Antibody swaps at an interface with a FeoC domain protein

The target is the transcriptional regulator HTH-type FeoC domain-containing protein from Legionellaceae.

Target sequence: MLLQIRDYIGRQGVVSTQQLAREFHLDLPALQPMLDLWVGKGIIRKCQEKANCQSTCFKCRIQSLEYYQYLS

Starting antibody Fv, with each chain numbered sequentially: VH: QVQLLESGAELARPGASVKLSCKASGYTFTDYHIQWVRQRPGQGLEWIGAIDAEDGFTRYSQKFKGKATLTADTSSSTASMQLSSLASEDSAVYYCARSKIVMDYWGQGTSVTVSS VL: DIQMTQSPSSLSASLGGKVTITCKANQDINDSLAWYQHKPGKGPRLLIYYASTLQSGISSRFSGSGSGRDYSFSISNLEPEDAATYYCLQNFGRSLTFGGGTKLEIK

The predicted pose of the binder on its target:
């Protein structure tokens, strides 16, 4: 799973956590440690957010969109 | 010192294939990607694709899918690009570059000329 | 694919002067922008990455700025060796895209 997530991000260039959750049938708590590993290894980076989650917080949970970029 | 030494100039006929090589030295080959870029006469730079030297994972520009095939040989620290079904539009200078987050060292370029 | 519009396509400037080149992306690229110098017969040379970070060994006469979709690159105190073609590159999307290039002549 860990390598498949990396390779998917590499093919897409940039992905959201929602896109990854759908593609791999994972929830965010399961996904996050794997993303943190790849960030720590310098393989991906978390994109700088353009705005805080300014919509309602309960809507943010449904639409929690953090973006990760493959570094190459 | 980091060096990328590209293979010599190629002259080919339409429909042929060529294989360009890029030999890396002065760093750990498997720690980086090798990127390929071309420049057609009188035009700017175009990205072709990239290969992860560690495991052979490749990415291609949509324009070059089916045209370019990237490989890497860790035992010789050499990346290669095969260009197939050559046409006059493929006449260009082809560069390799290493990258981890950005292309930081480049080869000198290989000229490919396709003539009838 | 992300398109990069680089301007101007050419410019001429005097020794000791300053020039500025711009690149505009058709979407936000999150500072994933690099600037390259390219001289005939040589491979391109990395000057700046992440929009504003100067590459090791590159003169501080080169600088970059911008965010989102709009990025700028400047050369101060122009020297004869600065005559070259300059390119921006985005490396945010699934494909890498160069700007069209700017040919700088020193008169």

All structures and outcomes here are predictions from a structural model, plausible but untested by experiment.

1. What does heavy Lys100Arg, in CDR-H3, do to the starting design, our first parent? It is predicted to weaken binding. Heavy Lys100 hydrogen-bonds to target Ser72, backbone to backbone. Arginine could in principle do the same, but the variant cannot be placed reliably on the target, so the loss is unexplained.

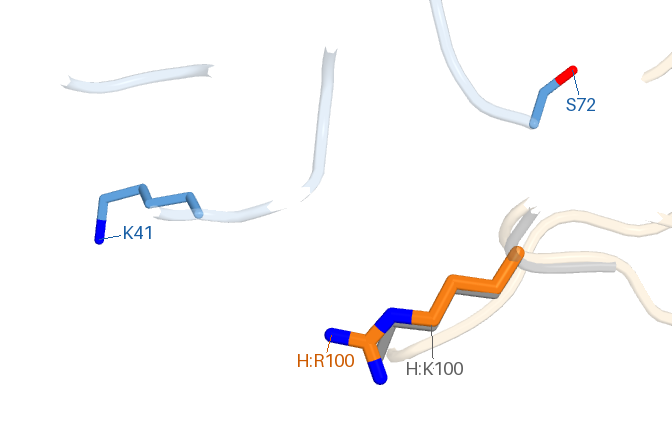
Heavy Lys100Arg is overlaid on the parent's pose, with the old side chain gray, the new one orange, and target Lys41 and Ser72 blue. Throughout, dashed lines are the polar contacts of just the one model drawn; the text follows the consensus of the predictions, so the two can differ.

2. How do heavy Arg59Ser, heavy Lys100Ser and light Phe92Tyr fare together? The variant is predicted to bind more weakly. In the parent, both heavy residues hydrogen-bond to target Ser72, while light Phe92 lies against target Val14, Cys47 and Gln69. The new arrangement is uncertain, and no single swap can be blamed.

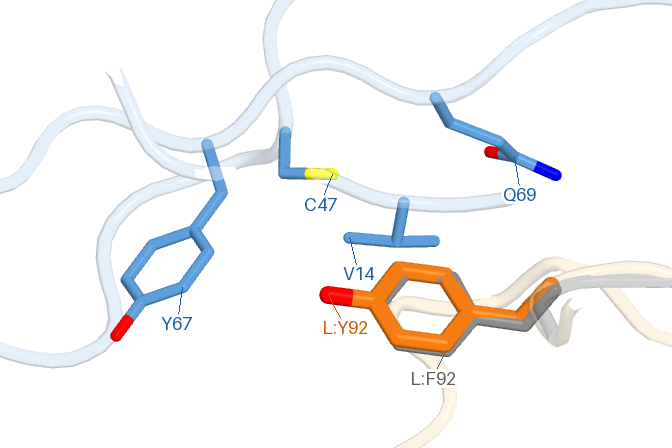
Light Phe92Tyr is overlaid on the parent's pose beside target Val14, Cys47, Tyr67 and Gln69.

3. What about heavy Arg59Met alone, in CDR-H2? This swap is predicted to weaken binding. Methionine keeps much of arginine's length but lacks its polar, charged tip. Losing the hydrogen bond to target Ser72 is a likely cause, though there is no dependable structure to check.

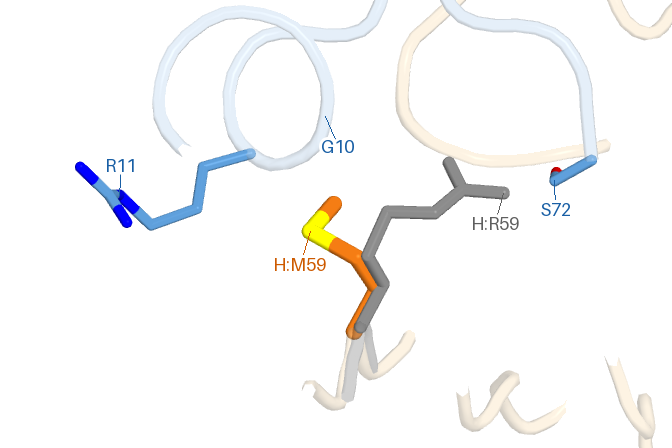
Heavy Arg59Met is overlaid on the parent's pose near target Gly10, Arg11 and Ser72.

4. What comes of combining light Asn30Asp, Gln55His and Arg94Lys? Together they are predicted to weaken binding. Light Asn30 hydrogen-bonds to target Arg45 and the backbone of Gln48, whereas light Arg94 only grazes the target and light Gln55 makes no lasting contact. Aspartate might seem a natural partner for target Arg45, but the variant's pose is unclear and the three effects cannot be separated.

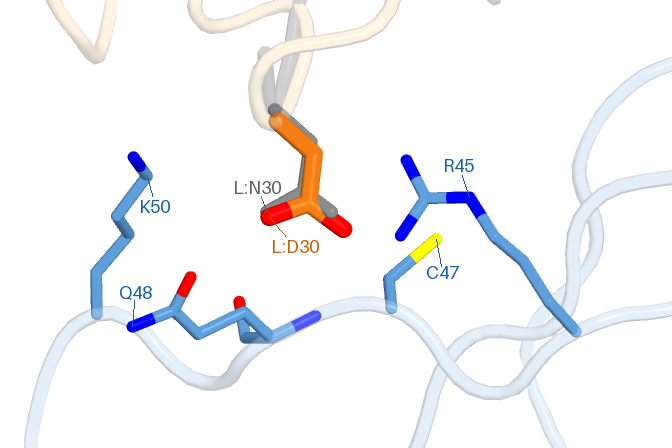
Light Asn30Asp is overlaid on the parent's pose with target Arg45, Cys47, Gln48 and Lys50.

5. What happens when heavy Ile101Ala shortens a CDR-H3 side chain? The design is predicted to bind more tightly and becomes the parent. Alanine still rests against target Leu71, and it takes over the backbone hydrogen bond to target Ser72 from heavy Lys100. Heavy Gln35 gains a hydrogen bond to that serine, heavy Arg59 gains one to the backbone of target Gly10, and heavy Phe57 trades target Arg11 for Tyr70. The smaller residue may let the heavy chain settle more comfortably.

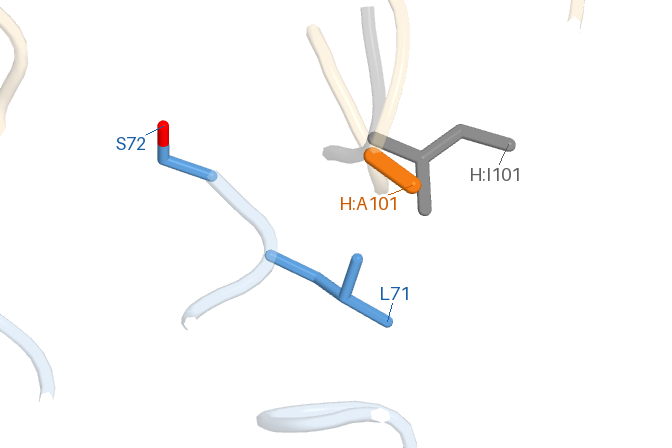
Heavy Ile101Ala is shown with target Leu71 and Ser72.

6. Where do heavy Gln35Asn, heavy Asp52Leu and light Arg94Lys lead? They are predicted to strengthen binding greatly, and all three pass into the parent. Heavy Asp52 hardly reaches target Arg6 and Tyr70, whereas leucine nestles against target Arg6 and Ile43, a plausible hydrophobic gain. Light Lys94 touches target Gln12 as the arginine does, and light Tyr50 gains contact with target Arg45. Meanwhile, heavy positions 35 and 101 lose their hydrogen bonds to target Ser72, and the latter also loses its packing with target Leu71. The leucine is a tempting explanation, but this trial does not isolate it.

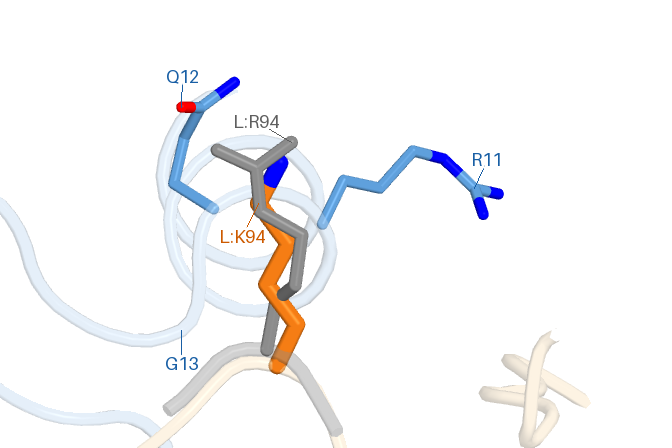
Light Arg94Lys is shown with target Arg11, Gln12 and Gly13.

7. How does this parent respond to heavy Arg59Tyr with light Asn30Lys and Leu96Ile? The variant is predicted to bind far more weakly. Heavy Arg59 and light Asn30 each supply several hydrogen bonds, while light Leu96 merely brushes target Ser72. Lysine would also bring a positive charge near target Arg45. Lost bonds and repulsion could both contribute, but no trustworthy pose emerges.

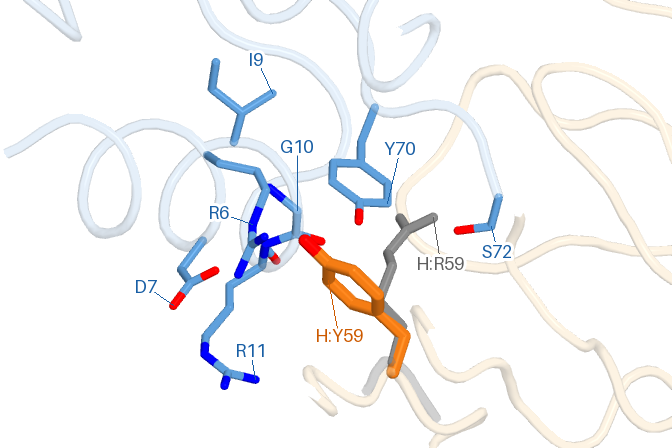
Heavy Arg59Tyr is overlaid on the parent's pose among target residues including Gly10, Tyr70 and Ser72.

8. What would you expect from heavy His33Pro, heavy Phe57Leu and light Asp28Glu? This set is predicted to weaken binding sharply. Heavy His33 hydrogen-bonds to target Tyr70, heavy Phe57 covers target Asp7, Gly10 and Tyr70, and light Asp28 scarcely meets target Lys50. Removing two aromatic rings around the target's tyrosine may be costly, although the new geometry and each swap's share are unknown.

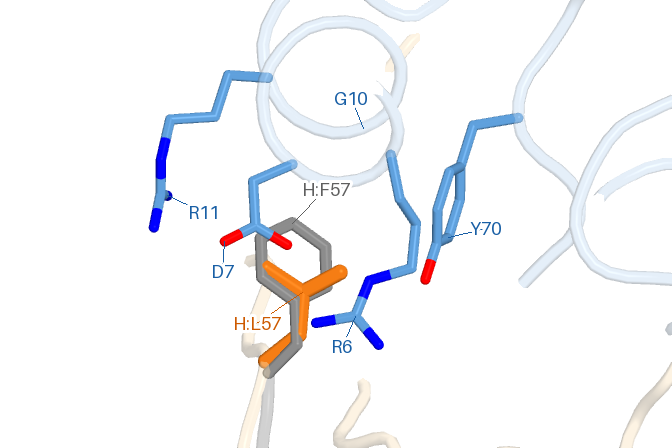
Heavy Phe57Leu is overlaid on the parent's pose with target Arg6, Asp7, Gly10, Arg11 and Tyr70.

9. Which way does heavy Arg59His move binding? It is predicted to weaken it. Histidine keeps arginine's packing against target Gly10 and Tyr70 but loses the hydrogen bonds to the target's Gly10 backbone and Ser72. Though polar, it is probably too short to bridge them, and contacts gained elsewhere do not make up the difference.

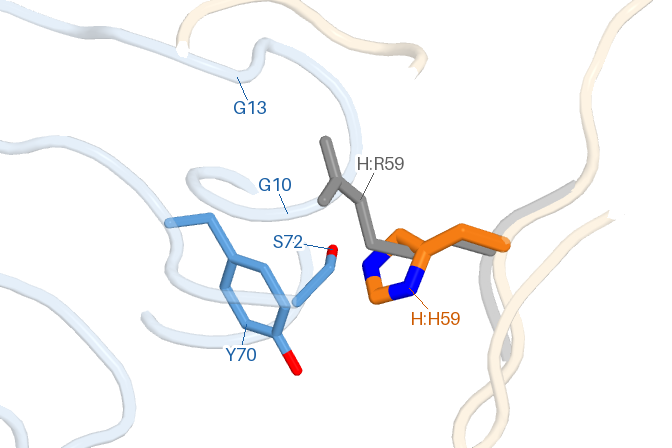
Heavy Arg59His is shown with target Gly10, Gly13, Tyr70 and Ser72.

10. What if heavy Asp55Arg reverses a charge in CDR-H2? The resulting antibody is predicted to bind more weakly. A salt bridge with target Arg6 gives way to two positive charges side by side. The new arginine leans on target Leu3, and heavy Glu54 picks up the salt bridge, which may cushion the loss.

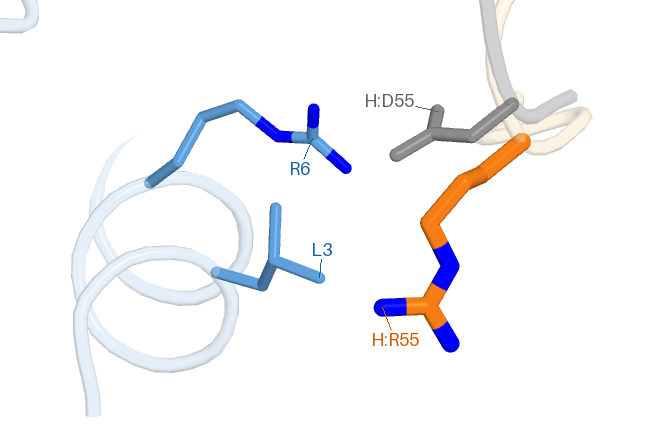
Heavy Asp55Arg is shown with target Leu3 and Arg6.

11. What is the effect of light Leu96Tyr, in CDR-L3? The swap is predicted to strengthen binding, and it joins the parent. Leucine only just reaches target Ser72, whereas tyrosine presses against it and hydrogen-bonds to both its backbone and its side chain. A longer residue tipped with a hydroxyl seems well suited to this polar end of the target sequence.

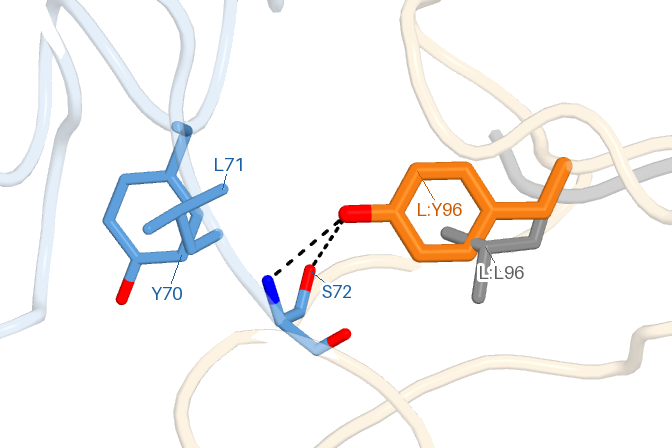
Light Leu96Tyr is shown with target Tyr70, Leu71 and Ser72.

12. How does heavy Asn35Gln play out alongside light Ser32Gly and Phe92Trp? The combination is predicted to weaken binding. Heavy Gln35 hydrogen-bonds to the backbone of target Ser72, and light Trp92 adds target Cys47 to the phenylalanine's contacts. However, glycine loses the serine's hydrogen bond to target Gln69, and light Asn30 loses its bonds to target Arg45. These losses may outweigh the gains, but the result cannot be pinned on one swap.

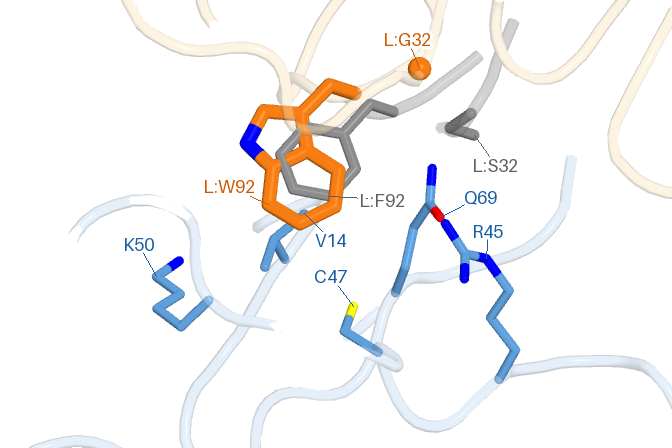
Light Phe92Trp and Ser32Gly are shown with target Val14, Arg45, Cys47, Lys50 and Gln69.

13. What follows from heavy Leu52Arg? Predicted binding is about unchanged, so the parent keeps leucine. Arginine gives up target Ile43 but forms a salt bridge with target Asp7 and a hydrogen bond to target Tyr70. It still lies against target Arg6, now with a like charge, and nearby contacts rearrange. Gains and costs appear to cancel.

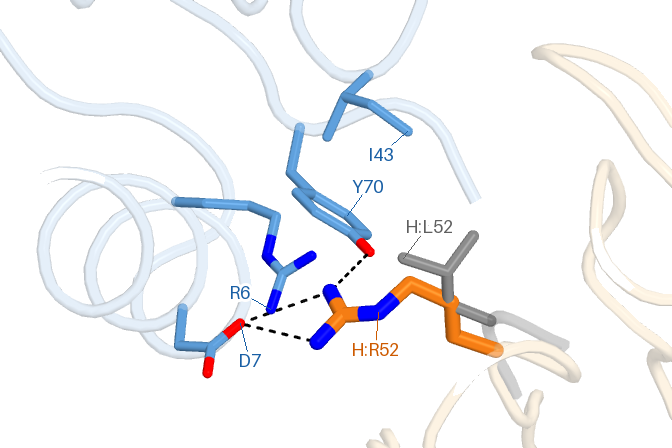
Heavy Leu52Arg is shown with target Arg6, Asp7, Ile43 and Tyr70.

14. How does heavy Arg59Leu compare with the parent? It is predicted to bind more weakly. Like histidine, leucine preserves the packing against target Gly10 and Tyr70 but makes neither of arginine's hydrogen bonds. This suggests that the position needs both reach and a polar tip.

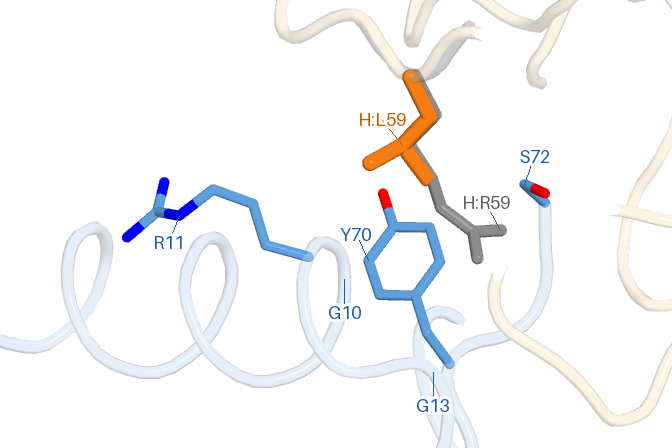
Heavy Arg59Leu is shown with target Gly10, Arg11, Gly13, Tyr70 and Ser72.

15. What does light Phe92Asp do in CDR-L3? It is predicted to weaken binding greatly. The phenylalanine ring sits against target Val14 and Gln69, which aspartate only skims, and light Asn30 also loses contact with target Cys47. A short, charged side chain is probably a poor cover for the target's hydrophobic valine.

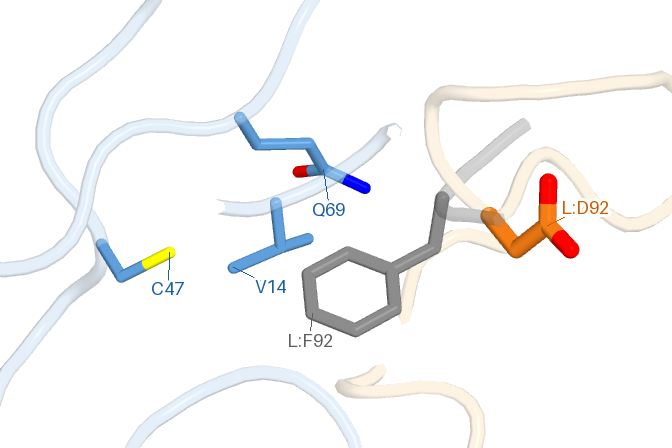
Light Phe92Asp is shown with target Val14, Cys47 and Gln69.

16. What happens with heavy Asp55Val? This variant is predicted to bind much more weakly. Valine cannot form aspartate's salt bridge with target Arg6, so both swaps at this position point to the value of a negative charge. Without a reliable pose, it is unclear why valine fares worse than arginine.

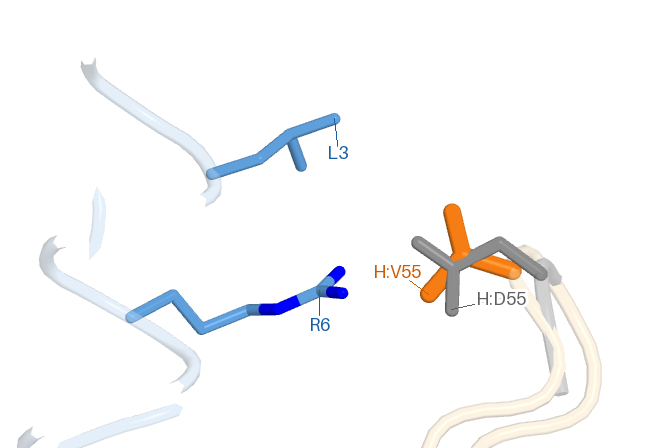
Heavy Asp55Val is overlaid on the parent's pose beside target Leu3 and Arg6.

The best design comes from trial 11 and is predicted to bind far more tightly than the start. It carries heavy Gln35Asn, Asp52Leu and Ile101Ala, with light Arg94Lys and Leu96Tyr.

Final sequence: VH: QVQLLESGAELARPGASVKLSCKASGYTFTDYHINWVRQRPGQGLEWIGAILAEDGFTRYSQKFKGKATLTADTSSSTASMQLSSLASEDSAVYYCARSKAVMDYWGQGTSVTVSS VL: DIQMTQSPSSLSASLGGKVTITCKANQDINDSLAWYQHKPGKGPRLLIYYASTLQSGISSRFSGSGSGRDYSFSISNLEPEDAATYYCLQNFGKSYTFGGGTKLEIK

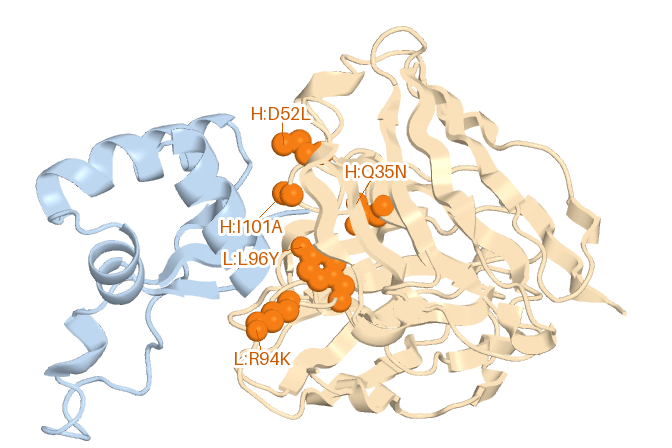
The final complex shows the target in pale blue and the binder in pale orange, with side chains that differ from the start as orange spheres.

So what does this target want from a binder? On the heavy chain, the predictions favor an acidic Asp55 facing target Arg6, and a long, polar Arg59 bridging target Gly10 and Ser72. They favor alanine over isoleucine at heavy 101 and accept leucine or arginine at heavy 52. The rings of heavy His33 and Phe57 flank target Tyr70, though neither is tested alone.

On the light chain, the predictions favor aromatic Phe92 against target Val14, and Tyr96 hydrogen-bonding to target Ser72. The small polar light residues Asn30 and Ser32 hold target Arg45 and Gln69, with support only from combined swaps. The changes they most clearly discourage are replacing heavy Arg59, removing the negative charge at heavy 55, and putting a short acidic residue at light 92.